Scientist: The target is a YozE SAM-like domain-containing protein from Lysinibacillus.

Target sequence: MTVNHASVLTKEYFISYLTLIMKSREYTLPQAESFALDFFFKGDNERYGLSTWFQFEKATKEIKEKLFENEVC

Starting antibody Fv, numbered sequentially along each chain: VH: QVQLVESGGGVVQPGRSLRLSCAASGFTFKNNAMHWVRQAPGKGLEWVAVITQFSGTTYSVDSVKGRFTISRDNSKNTLFLQMNSLRAEDTAVYYCAKAIHLSSTFYGMDVWGQGTTVTVSS VL: QSVLTQPPSVSAAPGQKVTISCSGSSSNIGYYFVSWYQQLPGTAPKLLIYDNNKRPSGIPDRFSGSKSGTSTTLGITGLQTGDEADYYCGTEDFRTDSGVFGGGTKLTVL

The two are predicted to dock like this:
């Protein structure tokens, strides 16, 4: 996997990134989001442009939906 | 100096509409999620709605779904709440509030306006 | 009928310590960051604590927050008469995809 180029900052990249953080640090989704803002985005949600931020937002929304799809019942 | 100022409250009859505005200054408005929170006379705080950064996603409490619409105009640093089909139980002081975090919508509202009063009565 | 349960009132003398509890469930406090707000009479709420235990700039360290399981606690030491206010806990709930607040606790400083 070759991922260190800005053009590959997709929803799928962020799902993998956040899932790894949640697993390796035993973080909840909110904790992993906070970690990403501090260390990936360096406190600036426009650091890599608006399209990248929307990819990140889509990733967190998808993870949230998958985490809680069985909690409704 | 970060500041939020609500306007548009008033006295209206049930079934009517109002549009609330919240003027923001002193921060990069588009980068924060923005909230509406209301407080009925003598009661506690009730979260109403949020709109995410850059006009992404909206969420609202079930009691207002289909009646209230949160929106923002980032070029004018203004948050809105369109309130349709108003009911007596919507009577409250309405506050706008800024999320403290740039990556999340629900955690900590660090700046609040002074509130605008909505009274729904016949 | 608040999703988050707080005692309706607490009281203590100036200079003392008080704690205010807030109980929720696994769908809210048990999963999400919690925050605490102070509302002085006739004013808008003010953030005291965010991310369970962090203080925003300008909040003195005699205010503290903690979270354990599905409960959170606000601690106030060195009580002053100016601390007399309503206090609210707040968080998210994943069952409703919404913000939620506790019912509020009135602090009286005697």

Colleague: All structures and binding outcomes here are computed predictions, not measurements.

Scientist: What happens with lysine in place of VH Phe54 and phenylalanine in place of VL Tyr32?

Colleague: Computed binding drops sharply. VH Phe54, in CDR-H2, lies against the target's Asn45, Glu46, Leu50, Trp53 and Phe54, while VL Tyr32 meets target Pro30. The model cannot place this design reliably. A charge may suit that largely hydrophobic patch poorly, though either swap could be responsible.

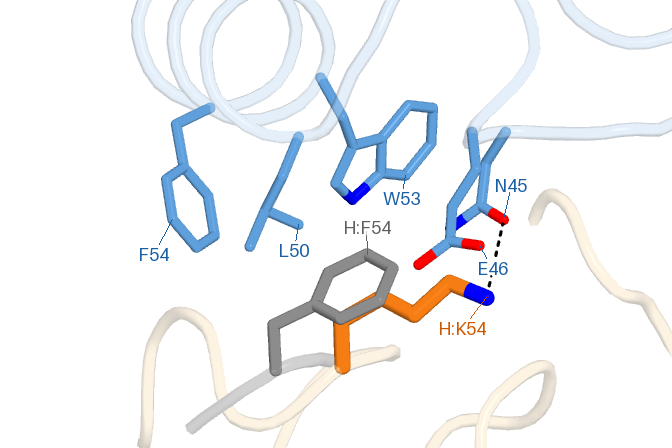
Lysine (orange) in place of VH Phe54 (gray), near target Leu50, Trp53 and Phe54 (blue). In every panel, a dashed line is a polar contact in that particular model; the text counts only contacts that most of the models share.

Scientist: And threonine in place of VH Leu102, with lysine in place of VH Tyr107?

Colleague: That is expected to hurt badly. The original CDR-H3 residues cover target Leu37 and Pro30, respectively. No dependable pose emerges, perhaps because both replacements offer poorer nonpolar packing.

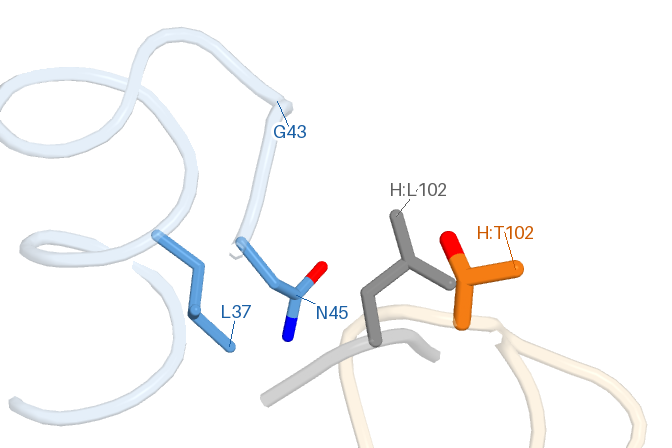
Threonine in place of VH Leu102, near target Leu37, Gly43 and Asn45.

Scientist: What about arginine in place of VH Leu102 and aspartate in place of VH Ser103?

Colleague: The design is far less likely to bind, by the model. Both original residues touch target Leu37, and surrounding a leucine with charges is plausibly costly. The new contacts are uncertain.

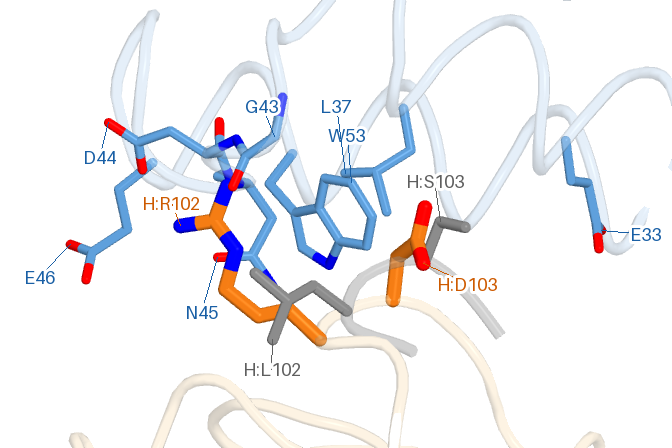
Arginine and aspartate in place of VH Leu102 and Ser103, overlaid on the parent pose near target Leu37.

Scientist: Leucine in place of VH Phe54, and threonine in place of VH His101?

Colleague: Computed binding goes up, and both swaps enter the parent sequence. Leucine keeps the hydrophobic contacts with target Leu50, Trp53 and Phe54 and adds a backbone hydrogen bond to target Glu57. VL Arg95 gains a salt bridge to target Glu71, while backbone bonds to target Asn45 disappear. VH position 101 has no steady contact before or after, but its contribution cannot be separated.

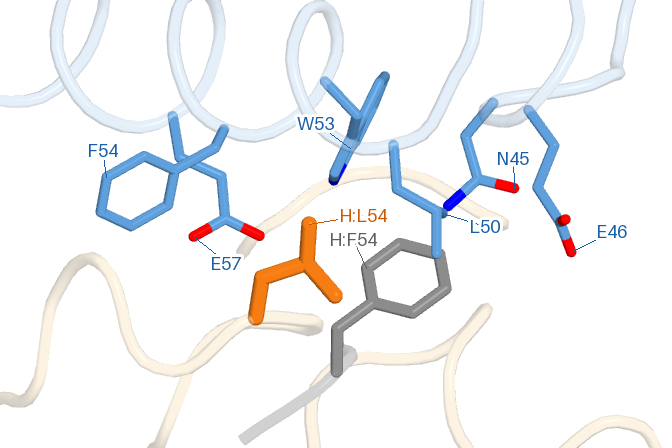
Leucine in place of VH Phe54, near target Leu50, Trp53, Phe54 and Glu57.

Scientist: How about tyrosine in place of VH Ser104 and lysine in place of VL Tyr31?

Colleague: Predicted binding falls steeply. VL Tyr31, in CDR-L1, rests on the target's Thr28, Pro30 and Phe68 and hydrogen-bonds to its Leu29 backbone. VH Ser104 only grazes target Glu33 and Thr60. Lost ring packing or added bulk could explain why the design finds no reliable pose.

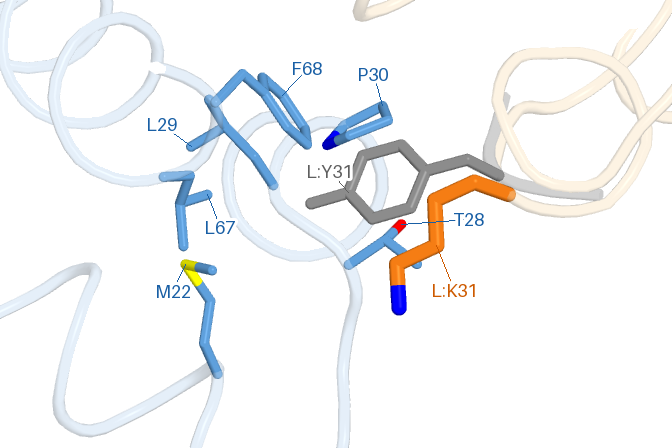
Lysine in place of VL Tyr31, overlaid on the parent pose near target Pro30 and Phe68.

Scientist: Isoleucine in place of VH Leu54, with lysine in place of VL Phe33?

Colleague: The pair is expected to hurt greatly. It removes a ring from target Pro30 and Gln31 and changes the branching of the side chain facing target Leu50, Trp53 and Phe54. Either might spoil the fit, and the resulting pose is unresolved.

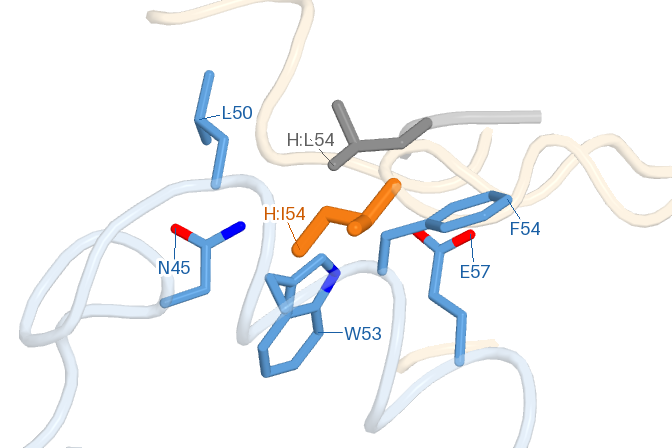
Isoleucine in place of VH Leu54, overlaid on the parent pose near target Leu50 and Trp53.

Scientist: What of arginine in place of VH Thr52 and isoleucine in place of VL Phe94?

Colleague: Computed binding goes far down. VH Thr52 hydrogen-bonds to target Glu57, and VL Phe94 lies against target Phe68 and Glu71. Arginine complements glutamate's charge but may be too long here; there is no trustworthy pose to check.

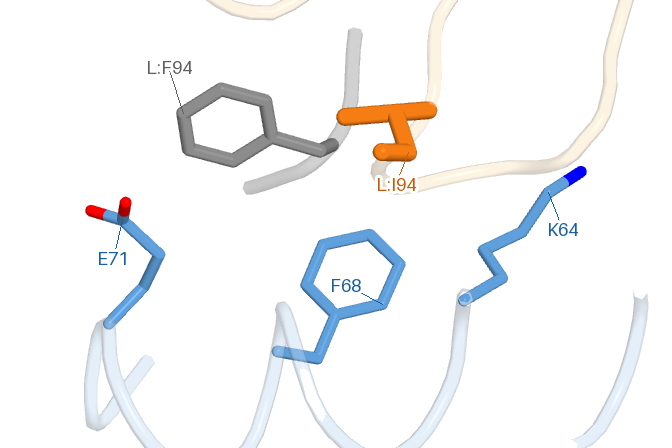
Isoleucine in place of VL Phe94, near target Lys64, Phe68 and Glu71.

Scientist: And isoleucine in place of VL Phe94 with aspartate in place of VL Asn53?

Colleague: Predicted binding holds about level, so the parent sequence stays. Isoleucine meets target Leu67 and Glu71, while VL position 53 still has no steady contact. This suggests that the arginine was the previous design's main problem.

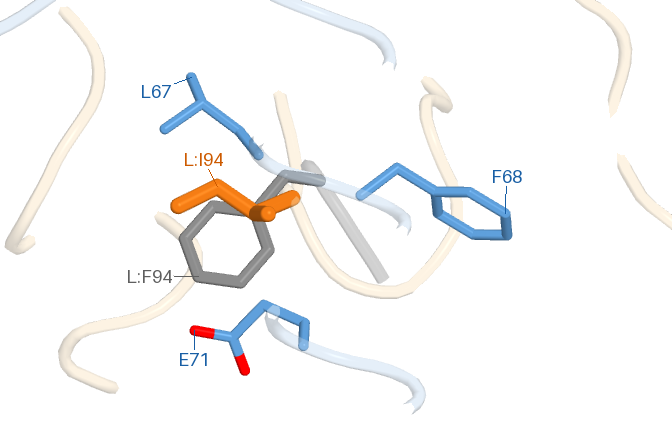
Isoleucine in place of VL Phe94, near target Leu67, Phe68 and Glu71.

Scientist: Valine in place of VH Gly56, and tyrosine in place of VH Leu102?

Colleague: This design is more likely to bind, by the model, and becomes the parent sequence. Glycine offers only a backbone bond to target Glu57. Valine keeps it, adds another to target Lys61, and nestles against target Phe54, Glu57 and Lys58. Tyrosine retains target Leu37 and reaches target Gly43. Both larger side chains may help by filling space.

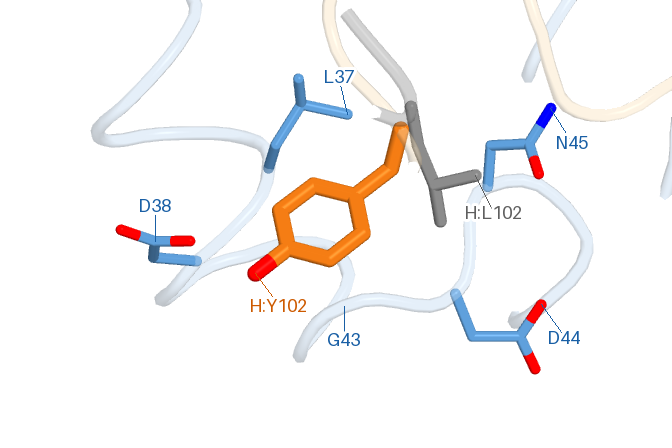
Tyrosine in place of VH Leu102, near target Leu37 and Gly43.

Scientist: What about glutamate in place of VH Thr57 and glycine in place of VH Tyr107?

Colleague: Computed binding goes down. Where threonine only brushes the surface, glutamate hydrogen-bonds to target Thr60 and contacts target Lys61. But glycine gives up tyrosine's packing on target Pro30 and its hydrogen bonds to that residue's backbone and target Glu33, which probably outweighs the gain.

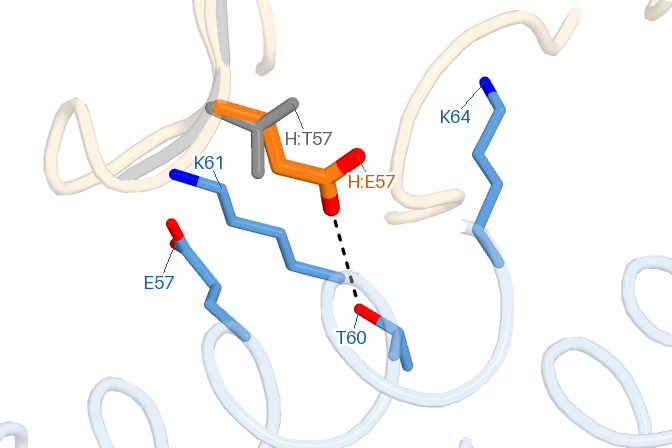
Glutamate in place of VH Thr57, near target Thr60 and Lys61.

Scientist: Phenylalanine in place of VL Tyr31, with lysine in place of VL Arg95?

Colleague: They are expected to hurt a great deal. Lacking the hydroxyl, phenylalanine makes no bond to the target's Leu29 backbone, and it also loses target Phe68. Lysine drops arginine's salt bridge to target Glu71 and its contact with target Cys73. Similar chemistry apparently does not ensure the same geometry.

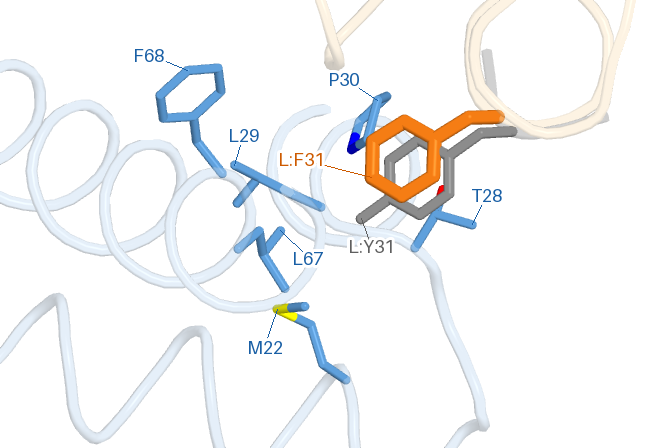
Phenylalanine in place of VL Tyr31, near target Leu29, Pro30 and Phe68.

Scientist: And glycine in place of VH Val56, with phenylalanine in place of VH Tyr102?

Colleague: Binding becomes much less likely, by the model. Phenylalanine keeps tyrosine's partners and adds target Asn45 and Trp53, but glycine holds none of valine's. Nearby VH Gln53 and Leu54 also lose contacts with target Glu57, so a loosened CDR-H2 seems the likelier cause.

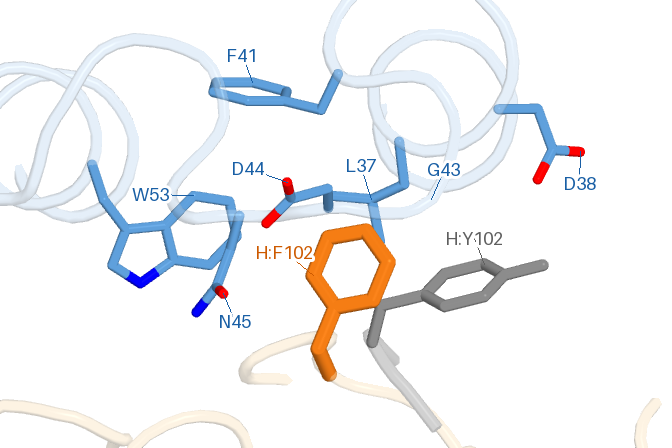
Phenylalanine in place of VH Tyr102, near target Leu37, Asn45 and Trp53.

Scientist: Threonine in place of VH Ser103, and asparagine in place of VL Tyr31?

Colleague: Computed binding plunges. The serine only skims target Leu37, whereas the tyrosine spans target Pro30 and Phe68. Asparagine may be too short to do that, though the model settles on no pose.

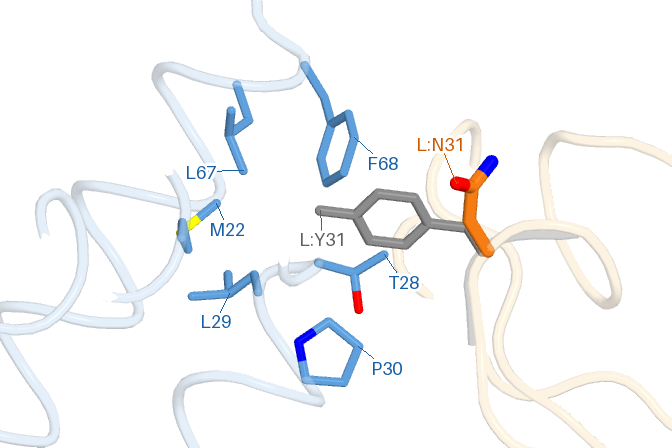
Asparagine in place of VL Tyr31, overlaid on the parent pose near target Pro30 and Phe68.

Scientist: How about threonine in place of VL Phe33 and tyrosine in place of VL Phe94?

Colleague: That is expected to hurt. Tyrosine preserves the contacts with target Phe68 and Glu71, but threonine loses target Pro30 and Gln31, and VH Tyr107 loses its bond to that proline's backbone. The missing ring probably matters more.

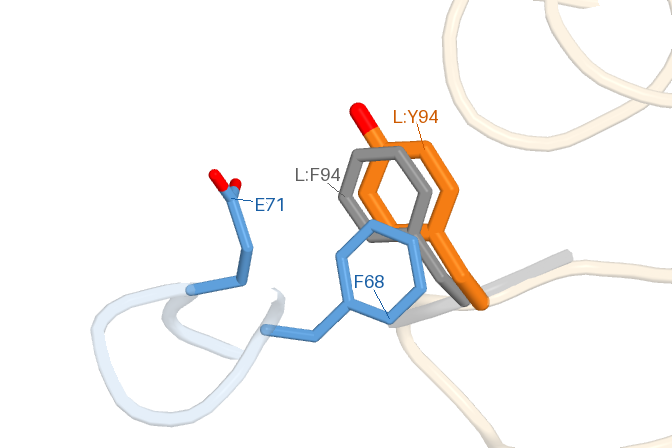
Tyrosine in place of VL Phe94, near target Phe68 and Glu71.

Scientist: Glycine in place of VH Val56, with isoleucine in place of VL Tyr31?

Colleague: By the model, this is far less likely to bind. No credible pose remains, perhaps because two anchors go together: valine around target Glu57 and tyrosine around target Pro30.

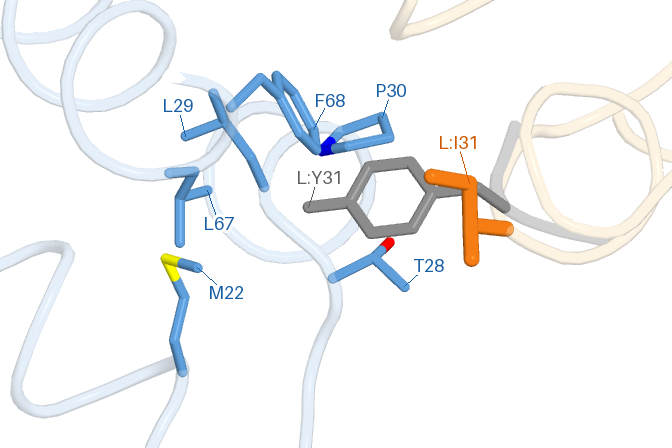
Isoleucine in place of VL Tyr31, overlaid on the parent pose near target Leu29 and Pro30.

Scientist: What about arginine in place of VH Tyr102 and tryptophan in place of VL Tyr31?

Colleague: Computed binding falls a long way. Arginine keeps target Leu37 and Gly43 and adds a salt bridge to target Asp38. Tryptophan, however, leaves tyrosine's partners for target Leu67 and Glu71, and VH Gln53 and Leu54 lose backbone bonds to target Glu57. The new charge pair apparently cannot compensate.

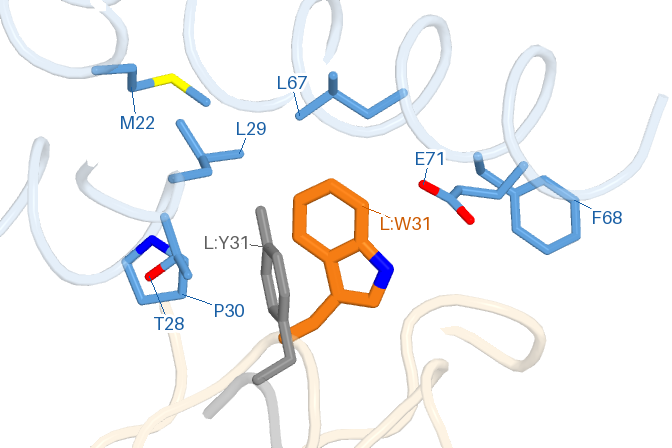
Tryptophan in place of VL Tyr31, near target Pro30, Leu67 and Glu71.

Scientist: Asparagine in place of VH Gln53, with arginine in place of VH Tyr107?

Colleague: These swaps are expected to hurt severely. Asparagine trades target Trp53 and Glu57 for a hydrogen bond to target Asn45. Arginine trades target Pro30 and Glu33 for one to target Ser34. Those polar contacts seem poor substitutes for combined packing and bonding.

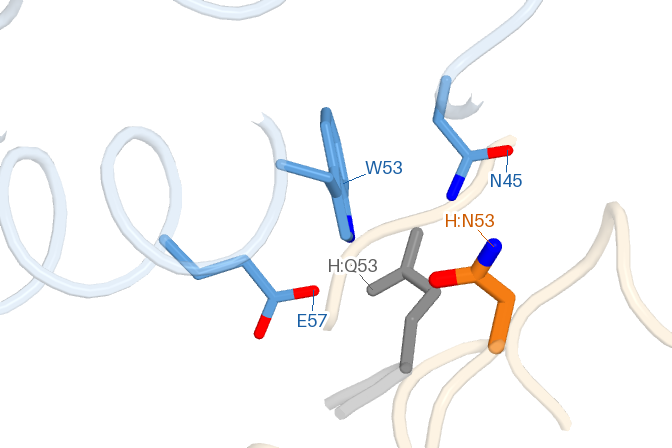
Asparagine in place of VH Gln53, near target Asn45, Trp53 and Glu57.

Scientist: Which design comes out best?

Colleague: The one carrying VH Leu54, Val56, Thr101 and Tyr102. Its computed binding is far above the starting design's, and its interface is confidently predicted.

Its sequence: VH: QVQLVESGGGVVQPGRSLRLSCAASGFTFKNNAMHWVRQAPGKGLEWVAVITQLSVTTYSVDSVKGRFTISRDNSKNTLFLQMNSLRAEDTAVYYCAKAITYSSTFYGMDVWGQGTTVTVSS VL: QSVLTQPPSVSAAPGQKVTISCSGSSSNIGYYFVSWYQQLPGTAPKLLIYDNNKRPSGIPDRFSGSKSGTSTTLGITGLQTGDEADYYCGTEDFRTDSGVFGGGTKLTVL

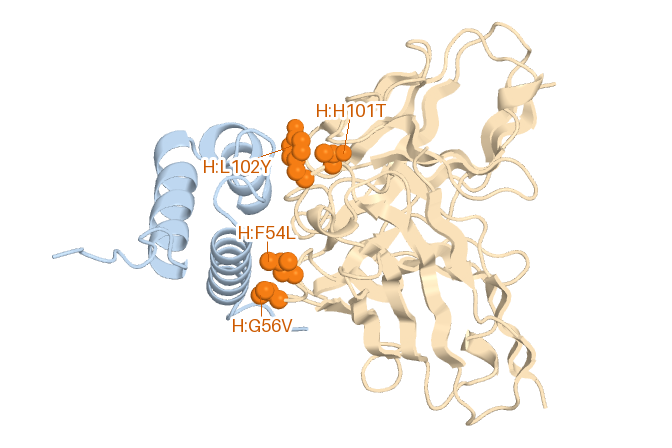
The whole complex, with the target pale blue, the binder pale orange and the changed side chains as orange spheres.

Scientist: So what does this target want from a binder?

Colleague: The predictions favor hydrophobic packing supported by well-placed hydrogen bonds. In VH, that means leucine at 54 on the target's Leu50, Trp53 and Phe54 patch, with valine at 56 and a small polar threonine at 52 around target Glu57. Tyrosines at VH 102 and 107 cover target Leu37 and Pro30.

In VL, they favor Tyr31 for both ring and hydroxyl, a ring at 33, and a hydrophobic side chain at 94, where isoleucine seems tolerated. VL Glu92 and Arg95 supply salt bridges to target Lys64 and Glu71.

They disfavor charges on the hydrophobic patches, glycine at VH 56 or 107, and removing the rings around target Pro30. Every design replacing VL Tyr31 fares far worse in the model, although the swaps all come in pairs, so each single-position preference remains an inference.